The target was a DUF3168 domain-containing protein from Shouchella.

Target sequence: MEHIDIINAIIKLIYKRTGLFVVPSGTVGDKPDYPYVSYTITSPYLAVHRGVEHEGMFSEQWECVVSLLFHVKNDALEAMGLSKAIAQYFKTQPAQQFLREHGIVWVSNDGFGNRDTFLTVSMERRHGFDVKLRTYETIQHTTASDFETIENIET

Starting minibinder sequence: HIRRLSLRETMELLMDKMDGKFFVSETSLRVHKRLKRLLKKSEEDEDGEVYILRVRLKNGILFIFYVRGGEIAVEVRDENEQ

In silico complex, binder last:
């Protein structure tokens, strides 16, 4: 499971539920119309356990944290409402089923808050939360016995 | 074959066909912007002309959007099925 797969699943999930576009934080150029969502991967790799070795394979669960920020024009309560609604949706069976079909397990939502309420006098209002997601990965490794001498090369 | 879809349903279908090799938000935003422009243009078109947008995804899937009178009809072809 690569990070792009995780981000794409989140984009599809949020759009399907809300019709809102999810874009990378700091996007320059053609931004979506308000309201929209931005994302940042704040913790790209959190090992849950040491992992398991079996027959030349290493398997582990790992987690990542994606920060979601909801951008709204003029209305702080709307930004808060959208953030809360989506955080709640992640906890529902349909959302978790969609994520599981993409190899993703929802773990928790953290850091929910009105991040810009006291600092902004701009037209844009922002609220967000961090979502922690878990996935499973298996990698193949080689042993010293996997190296061979090529005997058929002669002049 | 050809299906009539709302703009939202059209975007859901497009996103569903993008596999793990795509950056979904970029492609979706570009297509959405173009479709919105065509929808508006088609609503203002007194002659009722059909506007066509073709989008070829890297995975070989071709979307053909037919826009007329503020409505979208979508055709999806998988060019890998030869």
């Amino acid at each position: 499971m690569e990070h792009i797969d995780i981000i794409n699943a989140i984009i599809k999930l949020i759009y399907k539920r809300t019709g809102l576009f999810v874009v990378p934080s700091g996007t320059v150029g053609d931004k979506p119309d308000y309201p929209y969502v931005s994302y940042t991967i704040t913790s790209p790799y959190l090992a849950v356990h040491r992992g398991v070795e079996h027959e030349g394979m290493f398997s582990e669960q790992w987690e990542c944290v994606v920060s979601l920020l909801f951008h709204v024009k003029n209305d702080a309560l709307e930004a808060m409402g959208l953030s809360k609604a989506i955080a709640q949706y992640f906890k529902t069976q349909p959302a978790q089923q969609f994520l599981r079909e993409h190899g993703i397990v929802w773990v928790s939502n953290d850091g929910f808050g009105n991040r810009d309420t006291f600092l902004t006098v701009s037209m844009e209002r922002r609220h967000g939360f961090d979502v922690k997601l878990r996935t499973y990965e298996t990698i193949q490794h080689t042993t010293a016995s996997d190296f061979e001498t090529i005997e058929n090369i002669e002049t | 074959h050809i299906r009539r879809l709302s703009l939202r349903e059209t975007m859901e279908l497009l996103m569903d066909k993008m596999d793990g090799k795509f950056f979904v938000s970029e492609t979706s935003l570009r297509v959405h912007k173009r479709l919105k422009r065509l929808l508006k243009k088609s609503e203002e078109d007194e002659d009722g002309e059909v506007y066509i947008l073709r989008v070829r995804l890297k995975n070989g899937i071709l979307f053909i959007f037919y826009v007329r009178g503020g409505e979208i009809a979508v055709e999806v072809r998988d060019e890998n099925e030869q």

All structures and changes in binding were predicted by a computational model, and none was measured.

The first mutant, R8K+K33H, ranked worse than the starting sequence. Binder R8 had hydrogen-bonded to the backbone of target K16 and R17 and rested against T18 and G19. Lysine kept K16 and G19 and picked up target Y15, but let go of R17 and T18. Histidine at binder position 33 gave up a salt bridge to target D30. Either swap could have caused the decline.

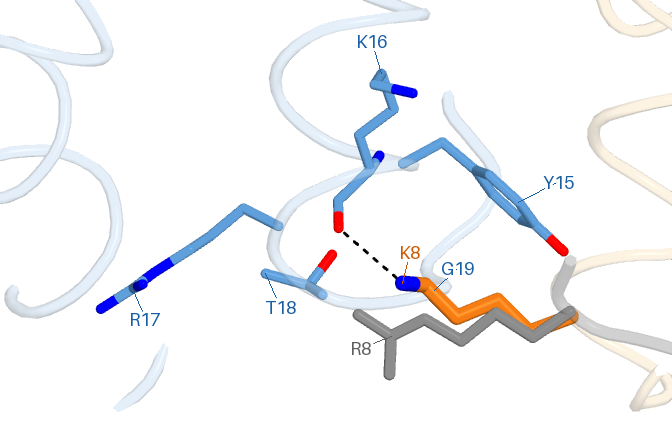
R8K is shown near target Y15, K16, R17, T18 and G19, with the old side chain gray, the new one orange and target residues blue. Each close-up shows one of several predicted models, with close polar atoms joined by dashes; some don't hold up in repeat predictions, and the text doesn't count them.

K33F alone scored far below the parent sequence. Phenylalanine had no charge to pair with target D30, and the model could no longer place the binder reliably. An aromatic ring may have been a poor neighbour for this acidic patch.

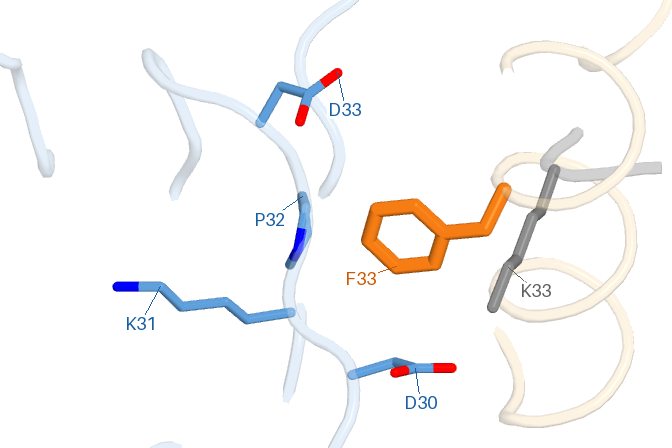
K33F is shown with target D30, K31, P32 and D33.

With S28A, predicted binding was reduced. The serine, in the binder's second helix, had lain against target F21, whereas alanine made no lasting contact. The swap removed only a hydroxyl group, which suggested that even this small reach toward the ring was useful.

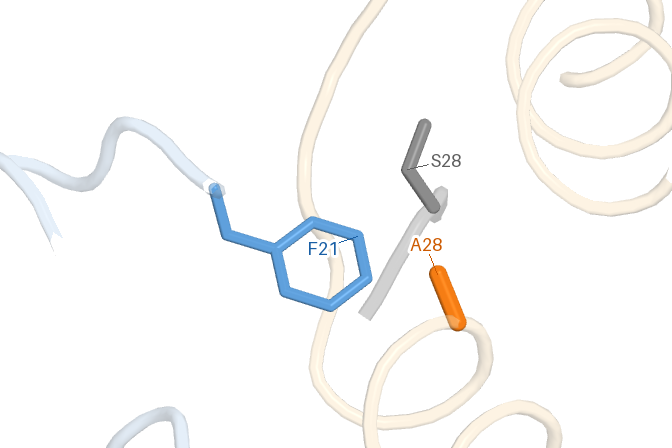
S28A is shown beside target F21.

M15W+L29M was less likely to bind, by the model. In the binder's first helix, tryptophan kept the contacts of M15 with target Y15 and F21 but lost both the packing and the backbone hydrogen bond with target K12. Binder M18 lost its bond to that lysine too, perhaps because the bulky ring disturbed the local fit. In the second helix, M29 retained the leucine's contacts with target F21 and P32 and added D30 and K31. The effects of the two swaps could not be separated here.

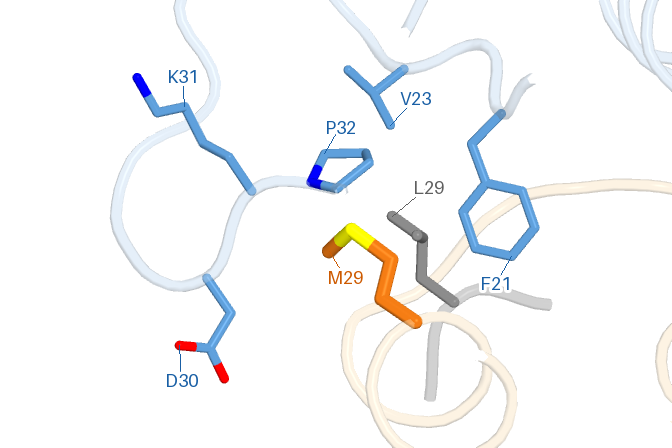
L29M is shown among target F21, V23, D30, K31 and P32.

The mutant E12A+L29D ranked far worse, and its placement on the target was uncertain. Alanine removed most of a side chain that had lain along target Y15 and K16. Aspartate brought a charge to where leucine had met the nonpolar rings of target F21 and P32. Both were plausible costs.

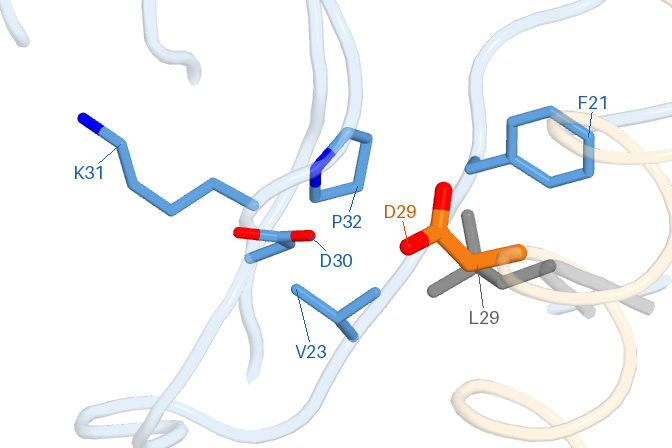
L29D is shown with target F21, V23, D30, K31 and P32.

Predicted binding was also greatly reduced for M15T+F23M, which gave no dependable bound structure. In the parent sequence, binder M15 had touched target K12, Y15 and F21, and the binder loop residue F23 had touched target I4 and P24. The short, branched threonine may have covered less surface, but the loss could not be assigned to one swap.

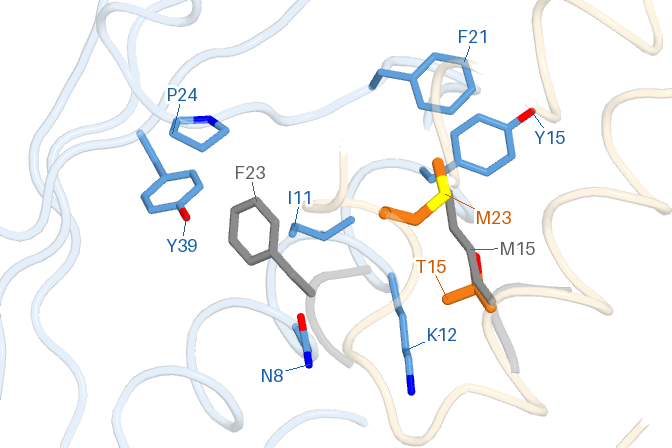
F23M and M15T are laid onto the parent's pose, with target residues including K12, Y15, F21, P24 and Y39.

L29E scored far below the parent sequence. Glutamate still met target F21 and P32, as leucine had, so the contacts alone did not explain the drop. The likely cause was chemical: a carboxylate pressed against nonpolar rings gives up water without gaining a partner, and target D30 carried a like charge nearby.

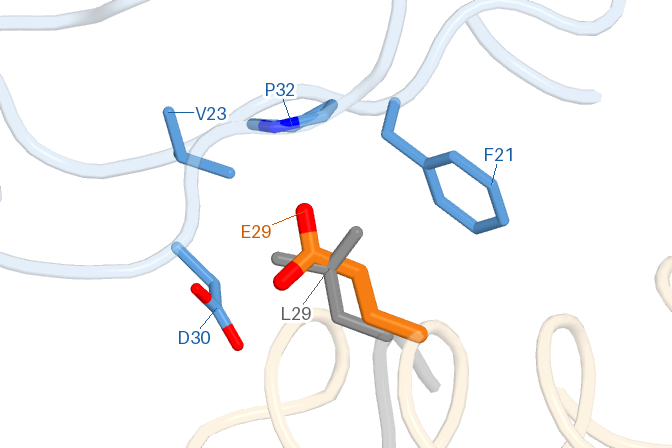
L29E is shown near target F21, V23, D30 and P32.

F22H+L29M ranked better and became the parent sequence. Binder M29 kept target F21 and P32 and also reached V23, as suited a flexible, nonpolar side chain. In the binder's loop, H22 preserved a backbone hydrogen bond to target N8. Binder S25 exchanged its contact with target V23 for a hydrogen bond to the backbone of V22, while binder M11 left target F21 and binder K36 lost its salt bridge to target D33. Since L29M had also appeared in a losing pair, it could not be given sole credit.

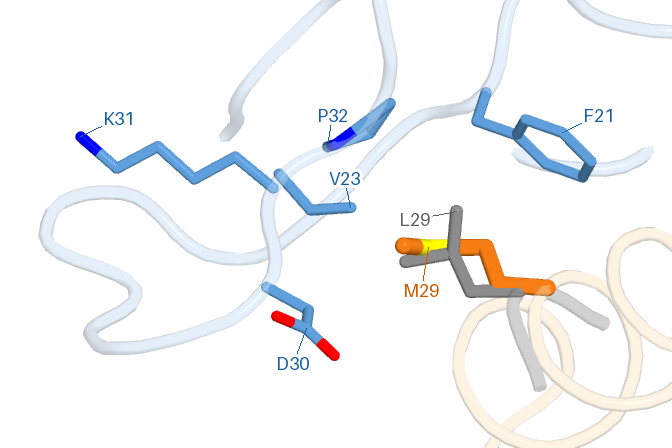
L29M is shown against target F21, V23, D30, K31 and P32.

F23N+V50I left predicted binding about unchanged and was not kept. Asparagine lost the phenylalanine's contact with target I4, and neighbouring binder V24 lost its backbone hydrogen bond to target N8. Binder position 50, in a loop, had no regular partner on the target with either residue. The contacts did not reveal why these losses were tolerated.

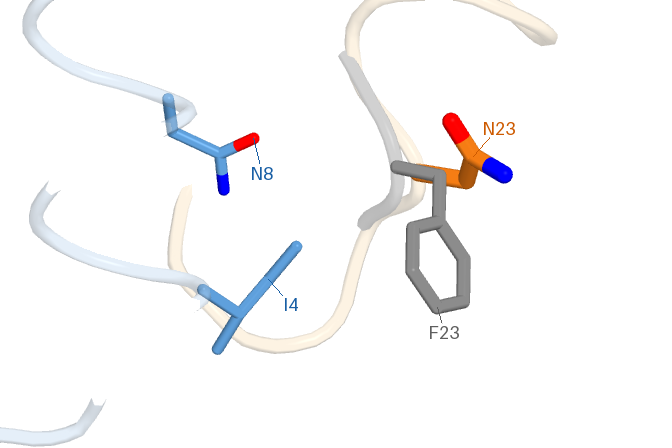
F23N is shown with target I4 and N8.

By the model, E12R+M29N was far less likely to bind. Arginine at binder position 12 put a positive charge close to target K16 and no longer touched Y15. Asparagine at 29 hydrogen-bonded to the backbone of target D30 and kept P32, but abandoned F21 and V23, and binder S25 lost its bond to target V22. Charge repulsion and lost nonpolar packing may both have contributed.

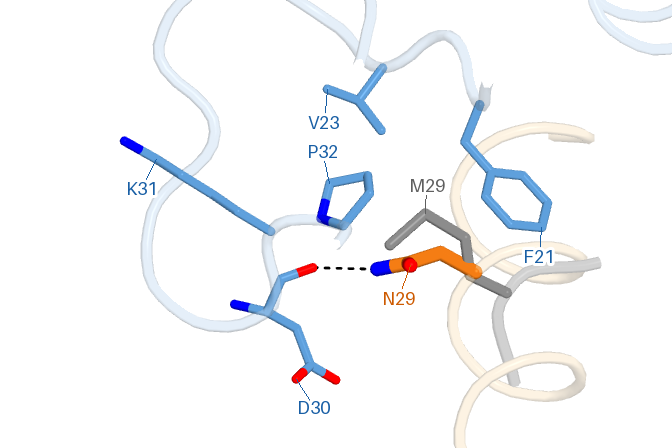
M29N is shown among target F21, V23, D30, K31 and P32.

The single swap D19Q ranked far worse. This binder loop aspartate had only grazed target N8, and glutamine found no consistent partner. So small a change in contacts did not account for the result, although an effect on loop shape or charge was possible.

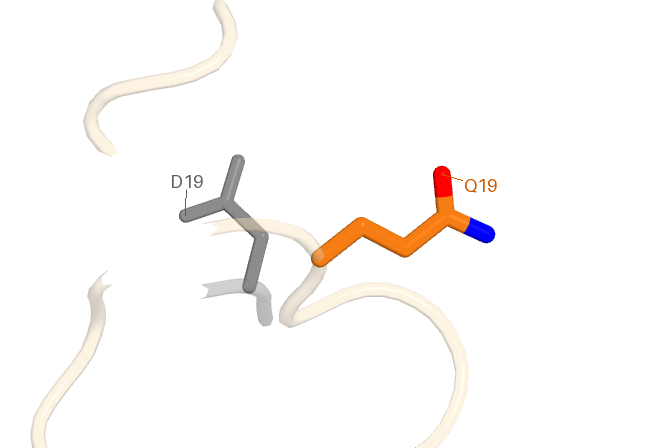
D19Q is shown with no target residue close enough to be drawn.

G20Y, next along the binder's loop, scored below the parent sequence. Despite its size, tyrosine merely brushed target I4, D5 and N8, as glycine had. Glycine allows backbone angles that other residues disfavor, so the swap may have strained the loop without adding useful packing.

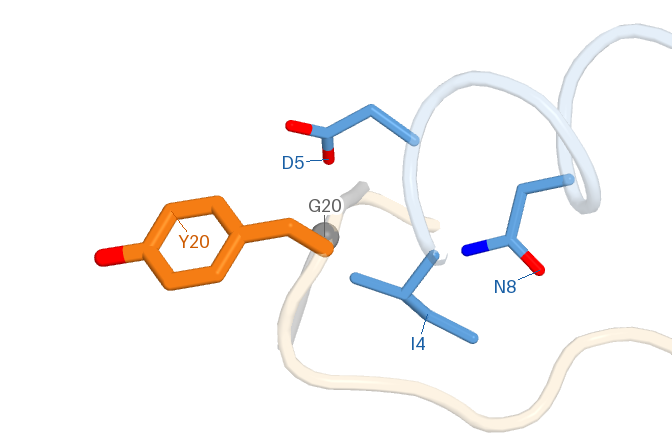
G20Y is shown near target I4, D5 and N8.

E12S+H22W reduced predicted binding. Serine scarcely reached target Y15 and K16, along which the longer glutamate had rested. Tryptophan kept the backbone hydrogen bond to target N8. Elsewhere, binder R8 moved a hydrogen bond from the backbone of target K16 to that of T18, and binder K21 gained a salt bridge with target D5. The shorter side chain at 12 was a reasonable suspect, though tryptophan may have had its own cost.

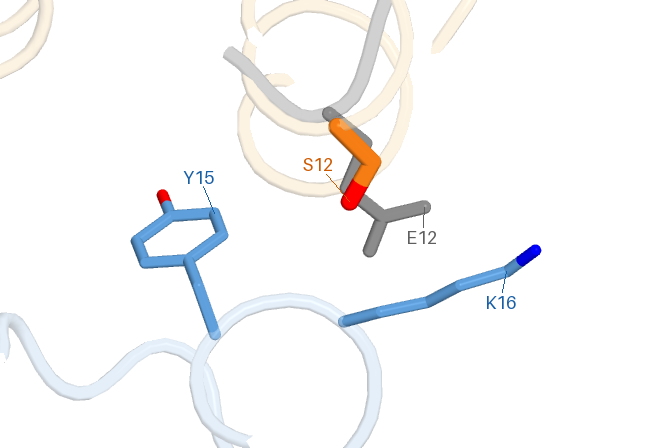
E12S is shown beside target Y15 and K16.

R8V ranked far worse than the parent sequence. Valine made only glancing contact with target Y15, losing the arginine's hydrogen bonds to the backbone of K16 and R17 and its packing with T18 and G19. The end of a target helix exposes carbonyl oxygens, which probably favored a long, positively charged donor. The return of the salt bridge from binder K36 to target D33 did not compensate.

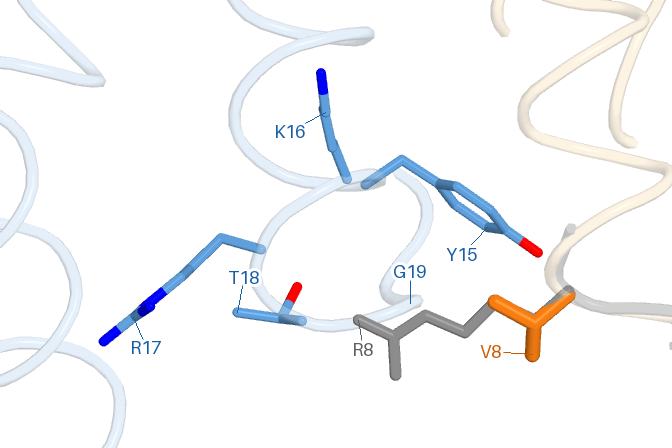
R8V is shown with target Y15, K16, R17, T18 and G19.

For M29S, predicted binding was sharply reduced. Serine only skimmed target F21 and D30, where methionine had covered F21, V23 and P32. Binder S25 and S28 regained contacts with target V23 and F21, respectively, but the hydrogen bond to target V22 disappeared. This single swap supported the need for a sizeable nonpolar side chain at 29.

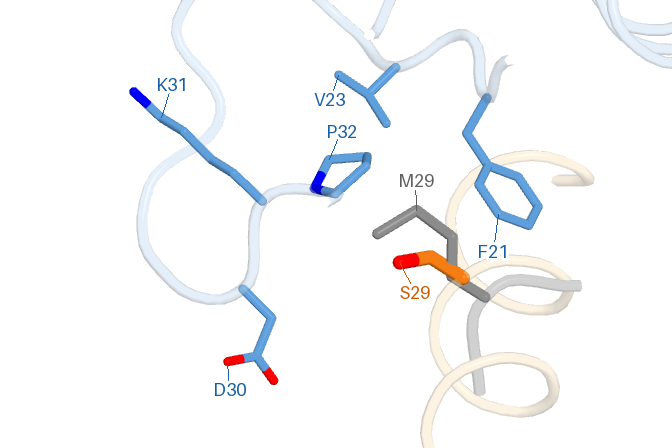
M29S is shown near target F21, V23, D30, K31 and P32.

M29F scored below the parent sequence. The ring kept target F21 and P32 and added D30 and K31, but missed V23. The penalty was milder than for serine, suggesting that nonpolar character supplied part of what the site needed and that shape mattered too.

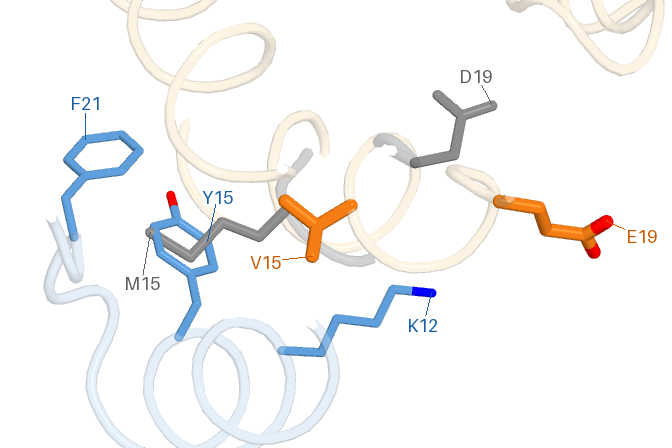
M29F is shown among target F21, V23, D30, K31 and P32.

The model rated M15V+D19E far less likely to bind. Valine still touched target K12 and Y15 but lost F21 and the backbone hydrogen bond to K12, while glutamate at 19 lost the faint contact with target N8. The binder shifted, and its D16 formed a salt bridge with target K16 as its E12 left that residue. Because a lone swap at 19 had already been costly, valine could not take all the blame.

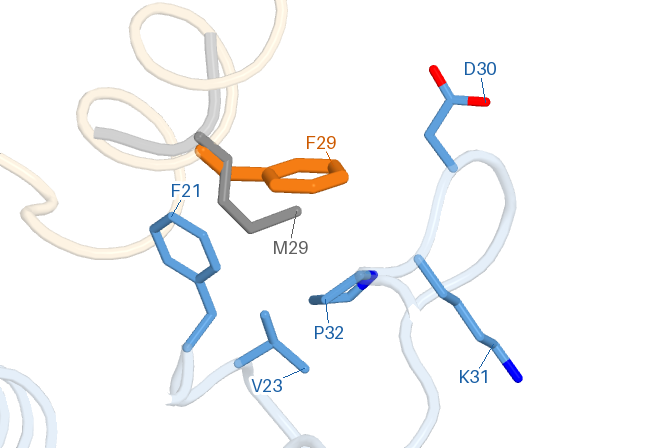
M15V and D19E are shown with target K12, Y15 and F21.

M15F+M29P ranked far worse, with no trustworthy arrangement of the complex. Proline lacks a backbone amide hydrogen and may have distorted the binder's second helix where it faced target F21, V23 and P32. Phenylalanine at 15 may also have fitted less easily than methionine against target K12, Y15 and F21.

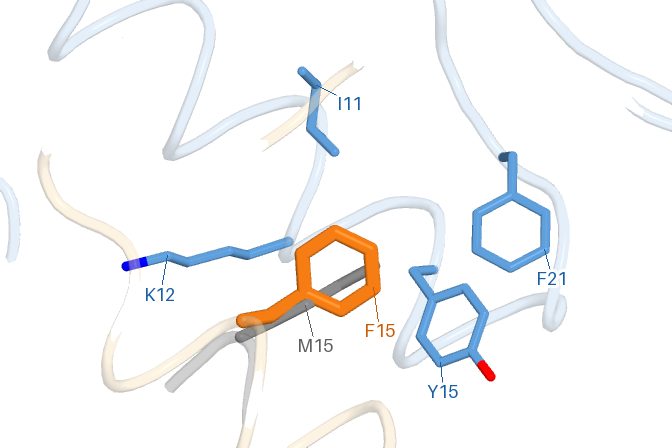
M15F is shown near target I11, K12, Y15 and F21.

H22E improved predicted binding and was carried forward. Glutamate made the same backbone hydrogen bond to target N8 as histidine, phenylalanine and tryptophan had, so the contacts did not explain the gain. A charged, water-friendly side chain may simply have suited this binder loop position better than a ring.

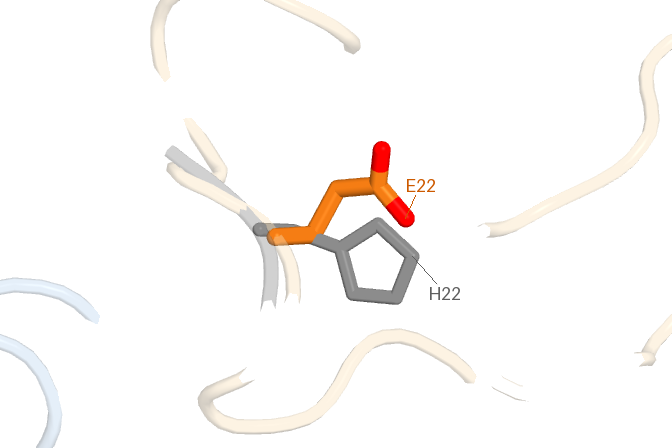
H22E is shown without target residues, none being close enough to draw.

The best design therefore carried F22E+L29M relative to the starting sequence and ranked far above it, with a confidently predicted interface.

Final sequence: HIRRLSLRETMELLMDKMDGKEFVSETSMRVHKRLKRLLKKSEEDEDGEVYILRVRLKNGILFIFYVRGGEIAVEVRDENEQ

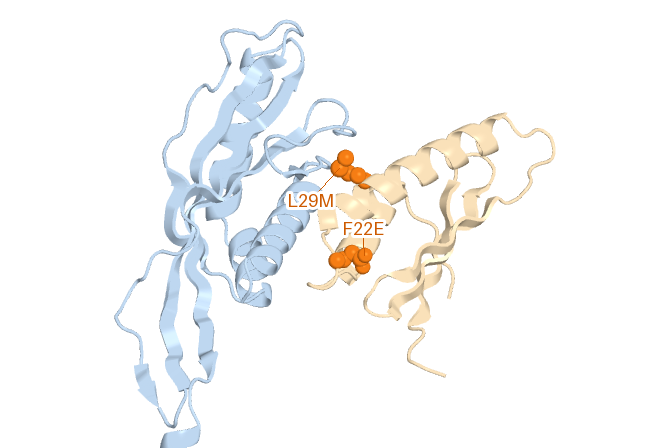
The whole final complex is shown with the target pale blue, the binder pale orange and the side chains that differ from the start as orange spheres.

In the binder's first helix, the predictions favored arginine at 8 to bond with the backbone of target K16 and R17. They also favored keeping E12 along target Y15 and K16, and M15 across target K12, Y15 and F21, although those two positions were changed only in paired swaps. The backbone of binder M18, E22 and V24 supplied hydrogen bonds to target K12 and N8, with glutamate the preferred side chain at 22. In the second helix, the model favored a flexible, nonpolar methionine at 29 against target F21, V23 and P32, flanked by binder S25 bonding to the backbone of target V22 and binder H32 resting on target F21.

The predictions disfavored charged or small polar residues at binder position 29 and, less strongly, phenylalanine there. They also argued against a short nonpolar residue at 8 and, more tentatively, a positive charge at 12. Binder D19, G20, S28 and K33 were best left alone: none held a firm contact in the final model, yet a single swap at each had reduced predicted binding.